# Reshaping a minibinder against a pyocin knob domain

A phenylalanine, set among tyrosines and other hydrophobic side chains on a face of β-strands, marks the binding site on the pyocin knob domain-containing protein of *Phocaeicola sartorii*. A 93-residue minibinder was modelled against this face, meeting it with three helices and a strand.

Target sequence: MNNLKLYPFMFREVINDDTDLNSVTKNGIYQLIGASGNNTPIRWGILLVFGYGGYLFQILSNVSTDIVVVKLRTGNEIGFSDWKTVSLT

Starting binder: GKKVITLTKVVAPEEADKEMEKLEKEAAEAEMKLMKDVVKLEKKGDTSEKKLSKVLKKNAKVVVIMMQMLTVMAAKASGDKKPVKVTKTFVFN

Here is the predicted structure of the unmutated complex.
Amino acid sequence: MNNLKLYPFMFREVINDDTDLNSVTKNGIYQLIGASGNNTPIRWGILLVFGYGGYLFQILSNVSTDIVVVKLRTGNEIGFSDWKTVSLT
Amino acid sequence: GKKVITLTKVVAPEEADKEMEKLEKEAAEAEMKLMKDVVKLEKKGDTSEKKLSKVLKKNAKVVVIMMQMLTVMAAKASGDKKPVKVTKTFVFN
């Protein structure tokens, strides 16, 4: 019996290299530590990825400032939209 | 007026695994609600930046939980026997 537990909203990994965020499609939470890849408008922070029925959603937020910046985008198996900045003020 | 939410989280290193498990449950619930709200917009063909921002503001708990998870991970990584305190301020219109 294969008892593999998958936690779709758990910490997945650290992104600290030139990984393109378009390639980050597994549901979960990722920490960005000096991320340098394409489609990475916030290099230090946290990324949430989740999906439903072929629809993907990425939420990206900084962690290193007093002012919180949140960006989001949507996508599917073909690709993601441009990043959109959420106004929290 | 503006609404201000200030979040302070203190996590002792020895409580980190237990706190992370709690946060994972809360995240799953909050993310499911956010997903349902986004799917509603997608089905209406109305996934503009303005509409998505409004949905995220309604579901801001997801961002709060993400920040709390970072606090727990920092406590685990530090090896520090002292609690880690993180304060984040969110301002809503």

Every structure and effect on binding described here was computed, and none was measured. Each variant was made from the incumbent, the best design up to that point, and its changes were carried forward only if predicted binding improved.

## 1. M35E and L70D

With M35E and L70D, predicted binding was essentially unchanged. On helix 1, Glu35 kept methionine's contacts with target Phe50 and Tyr52 but lost Gly51. On helix 3, Asp70 stayed against target Ile46 and exchanged Gln31 for Val63. Both positions may be exposed enough to keep a charge in water.

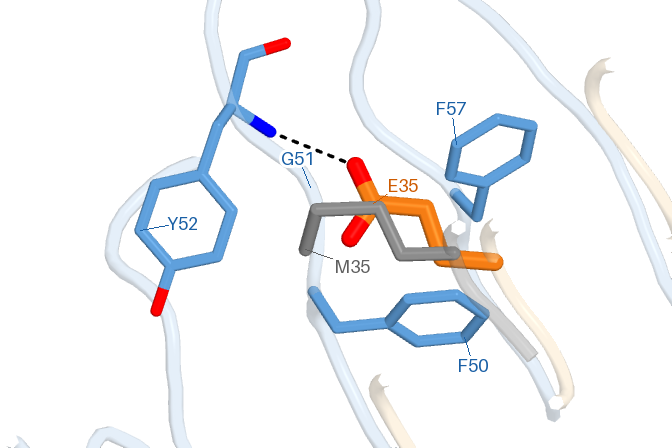
M35E beside target Phe50, Gly51, Tyr52 and Phe57, with the old side chain gray, the new one orange and target residues blue. Throughout, dashed lines are the polar contacts of just the one model drawn; some don't hold up in repeat predictions, and the text doesn't count them.

## 2. E49A

E49A made no appreciable difference to predicted binding. On helix 2, alanine still touched target Lys84 but gave up glutamate's hydrogen bond to the target's Thr85 backbone, which suggests that the bond contributed little.

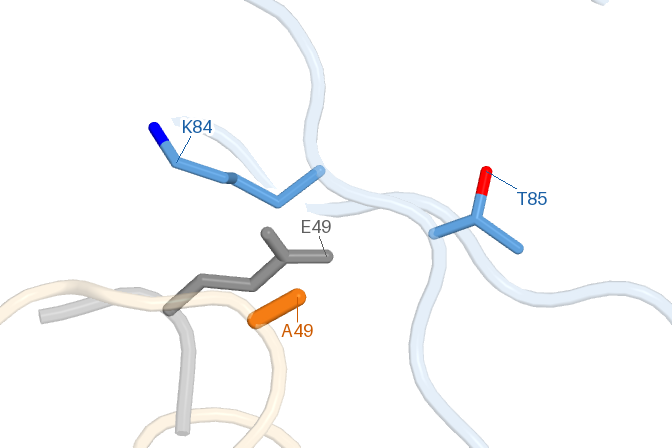
E49A with target Lys84 and Thr85.

## 3. V38N and M73Q

The variant carrying V38N and M73Q was predicted to bind worse. Val38 on helix 1 had rested against target Tyr55 and Phe57, and Met73 on helix 3 against target Phe11. Polar amides probably suit these rings poorly, but the variant could not be placed reliably, and neither change was tested alone.

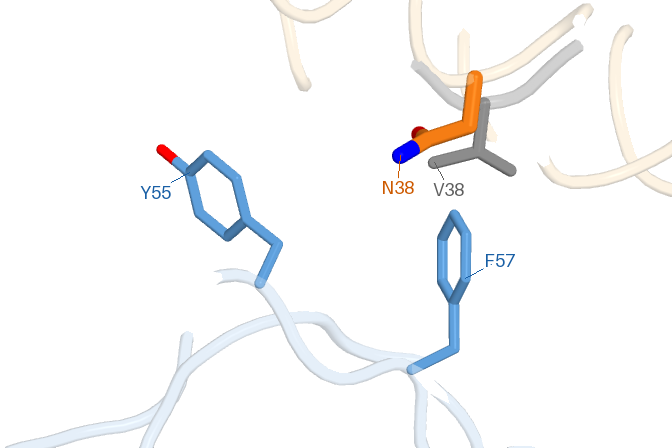
V38N near target Tyr55 and Phe57.

## 4. E24D and M73A

Predicted binding stayed about level after E24D and M73A. Both changes shortened interface side chains: Glu24 on helix 1 had touched target Met10, and Met73 target Phe11. Neither contact seemed essential, although the variant's position on the target was too uncertain to show what replaced them.

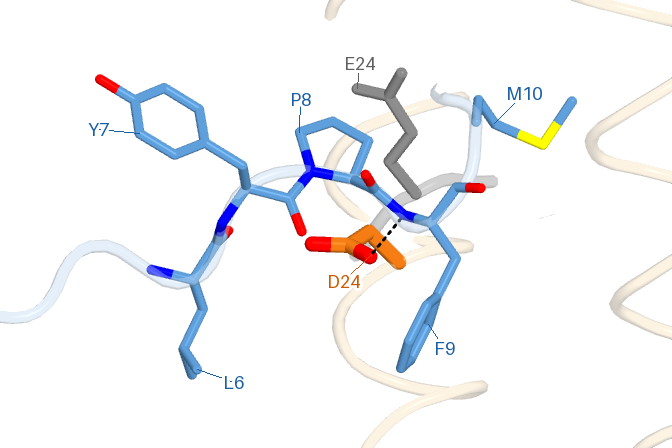
E24D beside the target stretch from Leu6 to Met10.

## 5. E24R

The charge reversal E24R left predicted binding much the same. Arginine met target Phe9 instead of Met10, while binder Met20 reached target Phe11 and binder Met73 reached target Gln31. This target loop apparently had little preference for either charge.

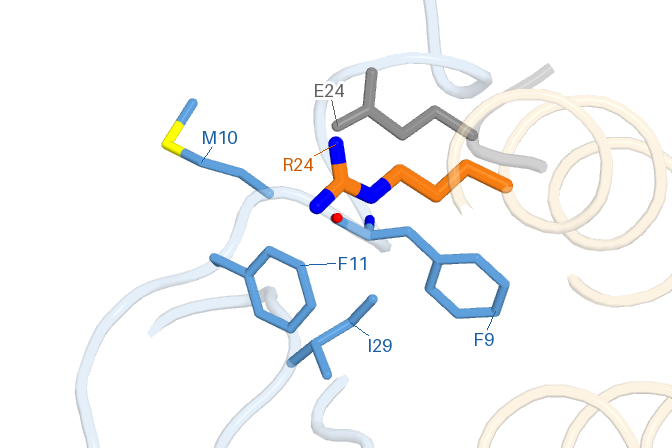
E24R among target Phe9, Met10, Phe11 and Ile29.

## 6. E49D and F90Q

Together, E49D and F90Q reduced predicted binding, and no dependable arrangement of the complex emerged. Phe90, on the binder's second strand, had covered target Val68. Since position 49 had tolerated alanine, losing that hydrophobic ring is the likelier cause, though aspartate near target Lys84 could have had its own cost.

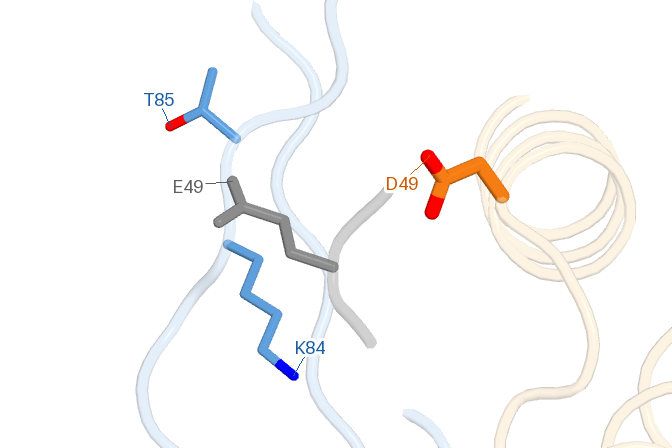
E49D laid onto the incumbent's pose, with target Lys84 and Thr85.

## 7. E31Y and M35L

E31Y with M35L gave a variant expected to bind worse. On helix 1, Glu31 had touched target Phe9, and Met35 had lain along target Phe50, Gly51 and Tyr52. A bulky ring or a branched leucine may fit here less easily than a flexible chain, but the modelled complex was too uncertain to tell.

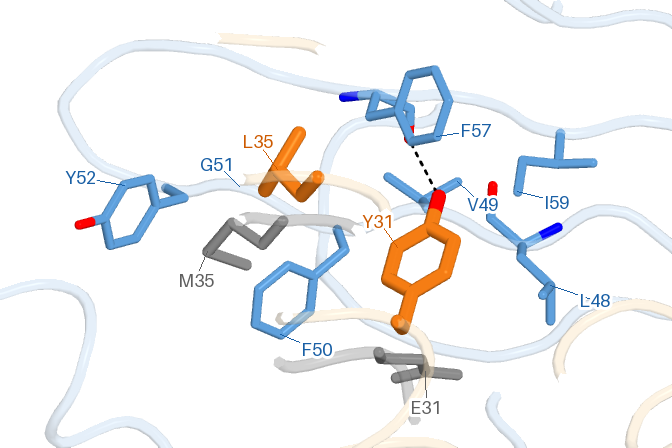
E31Y and M35L near target Phe50, Gly51, Tyr52 and Phe57.

## 8. T89I

Predicted binding was about the same with T89I. On the binder's second strand, threonine had made no consistent contact, and isoleucine only grazed target Asp66, so it probably buried little surface. Elsewhere, binder Ala28 met target Pro8, and binder Asn93 lost its hydrogen bond to the backbone of the target's own Thr89.

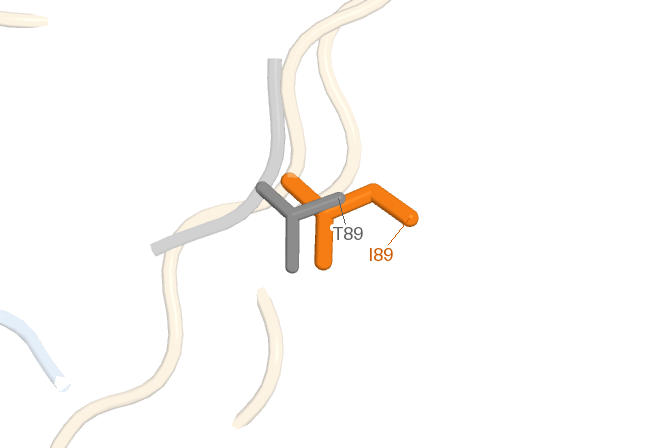
T89I, with no target residue near enough to draw.

## 9. L56H

The single change L56H reduced predicted binding. Leu56 on helix 2 had nestled against target Leu72 and Val86. The variant yielded no trustworthy placement, but a polar, flat imidazole is plausibly a poor substitute for leucine in such an aliphatic patch.

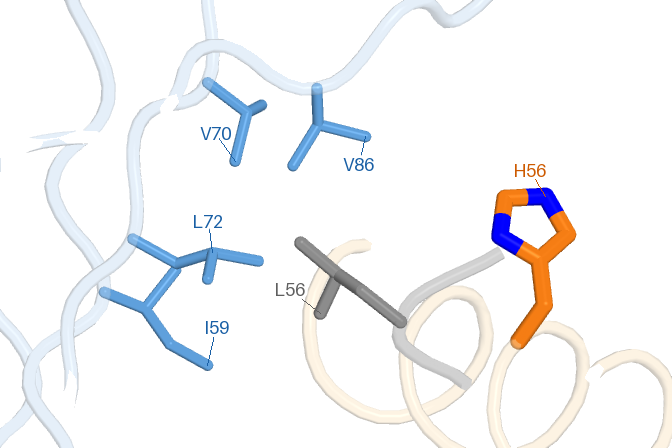
L56H laid onto the incumbent's pose, with target Ile59, Val70, Leu72 and Val86.

## 10. A28S and E42Q

A28S and E42Q, both on helix 1, improved predicted binding, and this variant became the incumbent. Ser28 touched target Pro8, where alanine had lacked a steady partner. Gln42 kept glutamate's contact with target Tyr55, added Thr74, and hydrogen-bonded to the target backbone at Leu56 and Gly75. A neutral amide is easier to bury than a carboxylate, which may have helped, but the two changes were not separated.

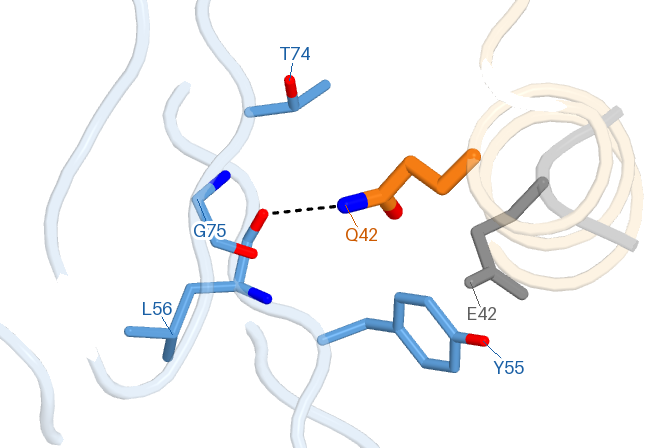
E42Q with target Tyr55, Leu56, Thr74 and Gly75.

## 11. M67Q

The M67Q variant was predicted to bind better and took over as incumbent. On helix 3, glutamine preserved methionine's contact with target Val68 and added hydrogen bonds to target Ser61 and the Asn62 backbone. With similar reach and a polar tip, it probably satisfied groups that methionine could not. Nearby, binder Val63 gained target Val70, while on helix 1 Gln42 lost its bond to target Leu56.

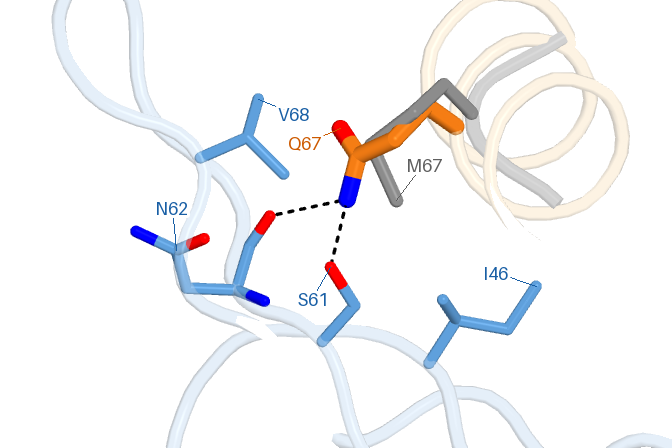
M67Q among target Ile46, Ser61, Asn62 and Val68.

## 12. M69I

M69I had no clear effect on predicted binding. From helix 3, isoleucine met target Ile29 and Ile46 just as methionine had, so this patch seemed to accept either hydrophobic shape. The incumbent kept Met69.

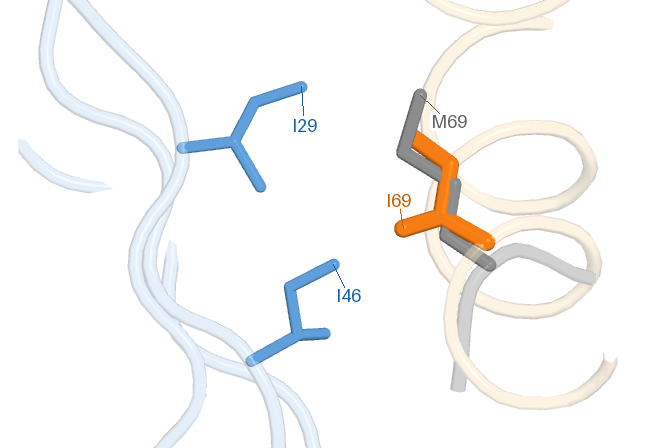
M69I against target Ile29 and Ile46.

## 13. V62I

With V62I, predicted binding improved greatly, and the change was kept. Valine on helix 3 had scarcely reached target Leu48, whereas isoleucine, one carbon larger, settled against it, probably filling a hydrophobic gap. Helix 1 contacts also shifted: binder Met20 gained target Phe11 and Ile29, although binder Val39 lost target Tyr52. The benefit may therefore have extended beyond the changed residue.

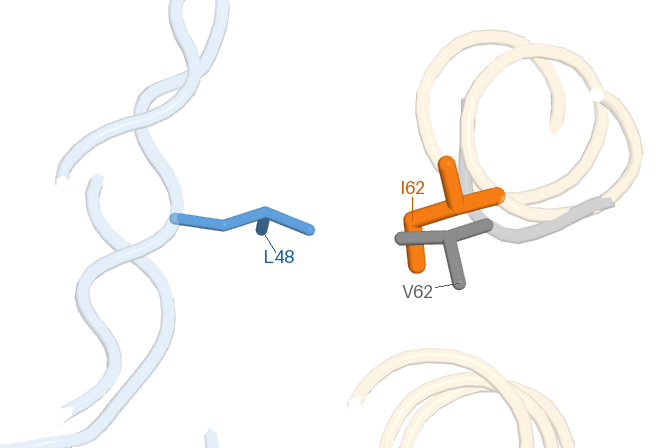
V62I beside target Leu48.

## 14. S53L and L70Q

Combining S53L and L70Q sharply reduced predicted binding. Ser53 on helix 2 had touched target Val86 and Ser87 and hydrogen-bonded to the latter's backbone; leucine retained only Val86. Gln70 kept target Ile46 and Val63, lost Gly45 and bonded to the Asn62 backbone. Leucine may have been too bulky so near the target chain, though this pair alone could not establish that.

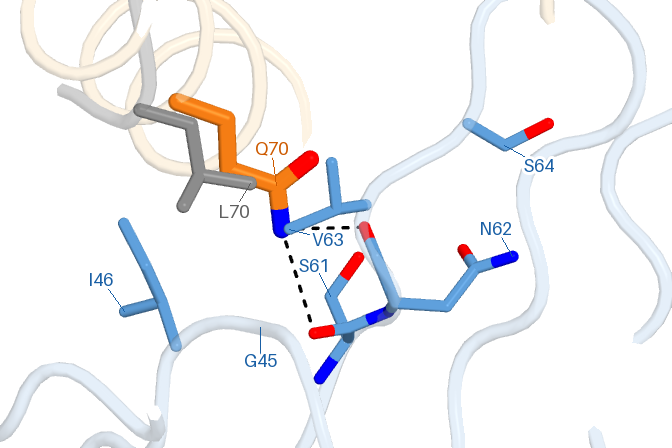
L70Q with target Gly45, Ile46 and Ser61 through Ser64.

## 15. Q42R and L52F

The variant with Q42R and L52F was predicted to bind far worse. Arg42 held target Tyr55 but lost Thr74. On helix 2, Phe52 kept target Leu72 and traded Lys84 for Phe57 and Thr74. Farther away, binder Met20 lost target Phe11 and Ile29, suggesting that one or both larger side chains had nudged the binder out of its fit.

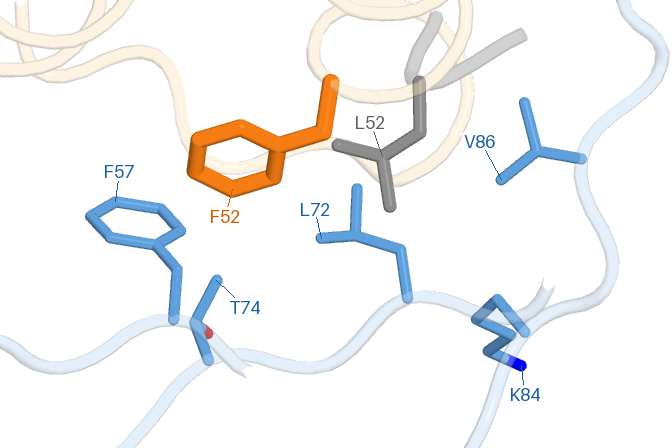
L52F among target Phe57, Leu72, Thr74, Lys84 and Val86.

## 16. K33E and L34I

Predicted binding improved with K33E and L34I, and both helix 1 changes entered the incumbent. Ile34 added target Phe50 to leucine's contact with Phe57, while position 33 had no steady partner before or after. Binder Glu31 and Gln42 gained hydrogen bonds to the target backbone as binder Glu49 and Ser53 lost theirs. A closer fit against the rings is plausible, but the charge reversal may also have contributed.

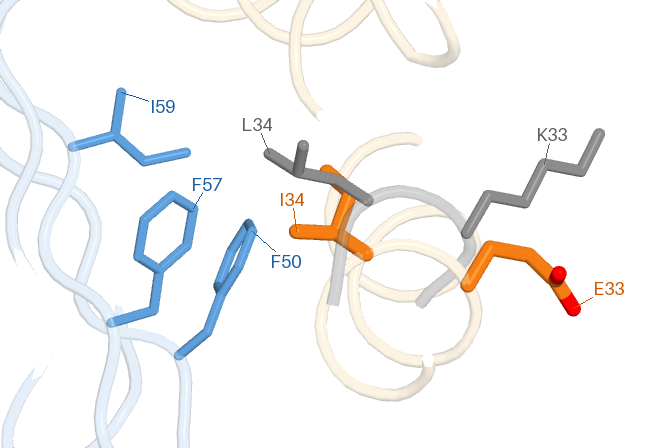
L34I and K33E, with target Phe50, Phe57 and Ile59.

## 17. Q42A

Q42A left predicted binding about where it was. Alanine still touched target Tyr55 but lost Thr74 and the hydrogen bond to the Gly75 backbone. Glutamine's bonding thus seemed dispensable, and the gain in variant 10 may have come from removing the charge or from Ser28. Gln42 stayed.

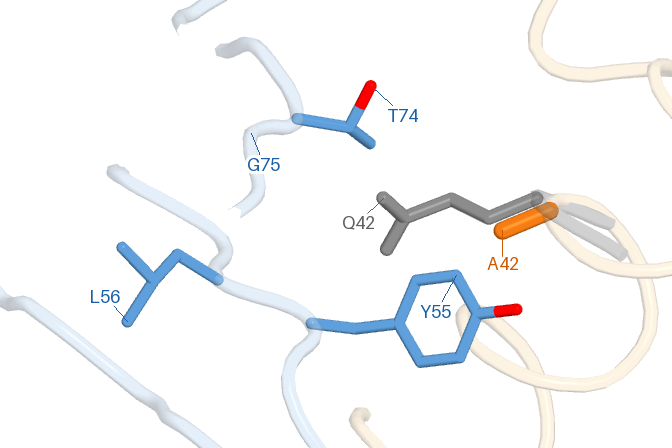
Q42A with target Tyr55, Leu56, Thr74 and Gly75.

## 18. L70Q

On its own, L70Q was roughly neutral for predicted binding and was not kept. Glutamine maintained the contacts with target Ile46 and Val63 but not Gly45, and binder Gln67 lost its bond to target Asn62. This points to S53L as the main liability in variant 14, although the incumbent had changed in between.

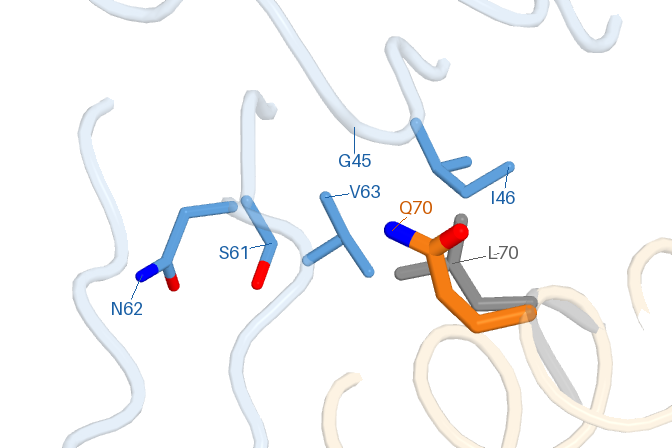
L70Q near target Gly45, Ile46, Ser61, Asn62 and Val63.

## The resulting design

Variant 16 was the best overall. It carried A28S, K33E, L34I, E42Q, V62I and M67Q, had a confidently modelled interface, and was predicted to bind far better than the starting design.

Final binder: GKKVITLTKVVAPEEADKEMEKLEKEASEAEMEIMKDVVKLQKKGDTSEKKLSKVLKKNAKIVVIMQQMLTVMAAKASGDKKPVKVTKTFVFN

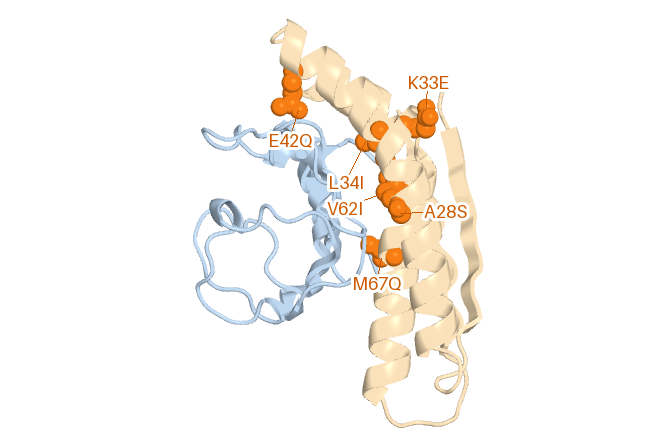
The final complex, with the target pale blue, the binder pale orange and side chains that differ from the start as orange spheres.

## What this target wants from a binder

The predictions favored closely fitted hydrophobic side chains across the target's strands. Binder Ile34, Met35 and Val38 covered the aromatic patch around target Phe50 and Phe57, binder Leu52 and Leu56 met target Leu72, and binder Ile62 and Met66 met target Leu48. Isoleucine at position 62 gave the clearest single gain. At the edge, binder Phe90 covered target Val68, and binder Val91 paired backbone to backbone with target Thr89.

Among polar residues, the predictions favored glutamine at binder position 67, within hydrogen-bonding reach of target Ser61 and Asn62. Neutral glutamine or alanine served at binder position 42, while positions 24, 49, 69 and 70 each tolerated some substitution.

The predictions disfavored histidine at binder position 56. Less certainly, because the changes came in pairs, they also argued against polar replacements for binder Val38 and Phe90, the combination of Tyr31 and Leu35, and extra bulk at binder positions 42, 52 and 53.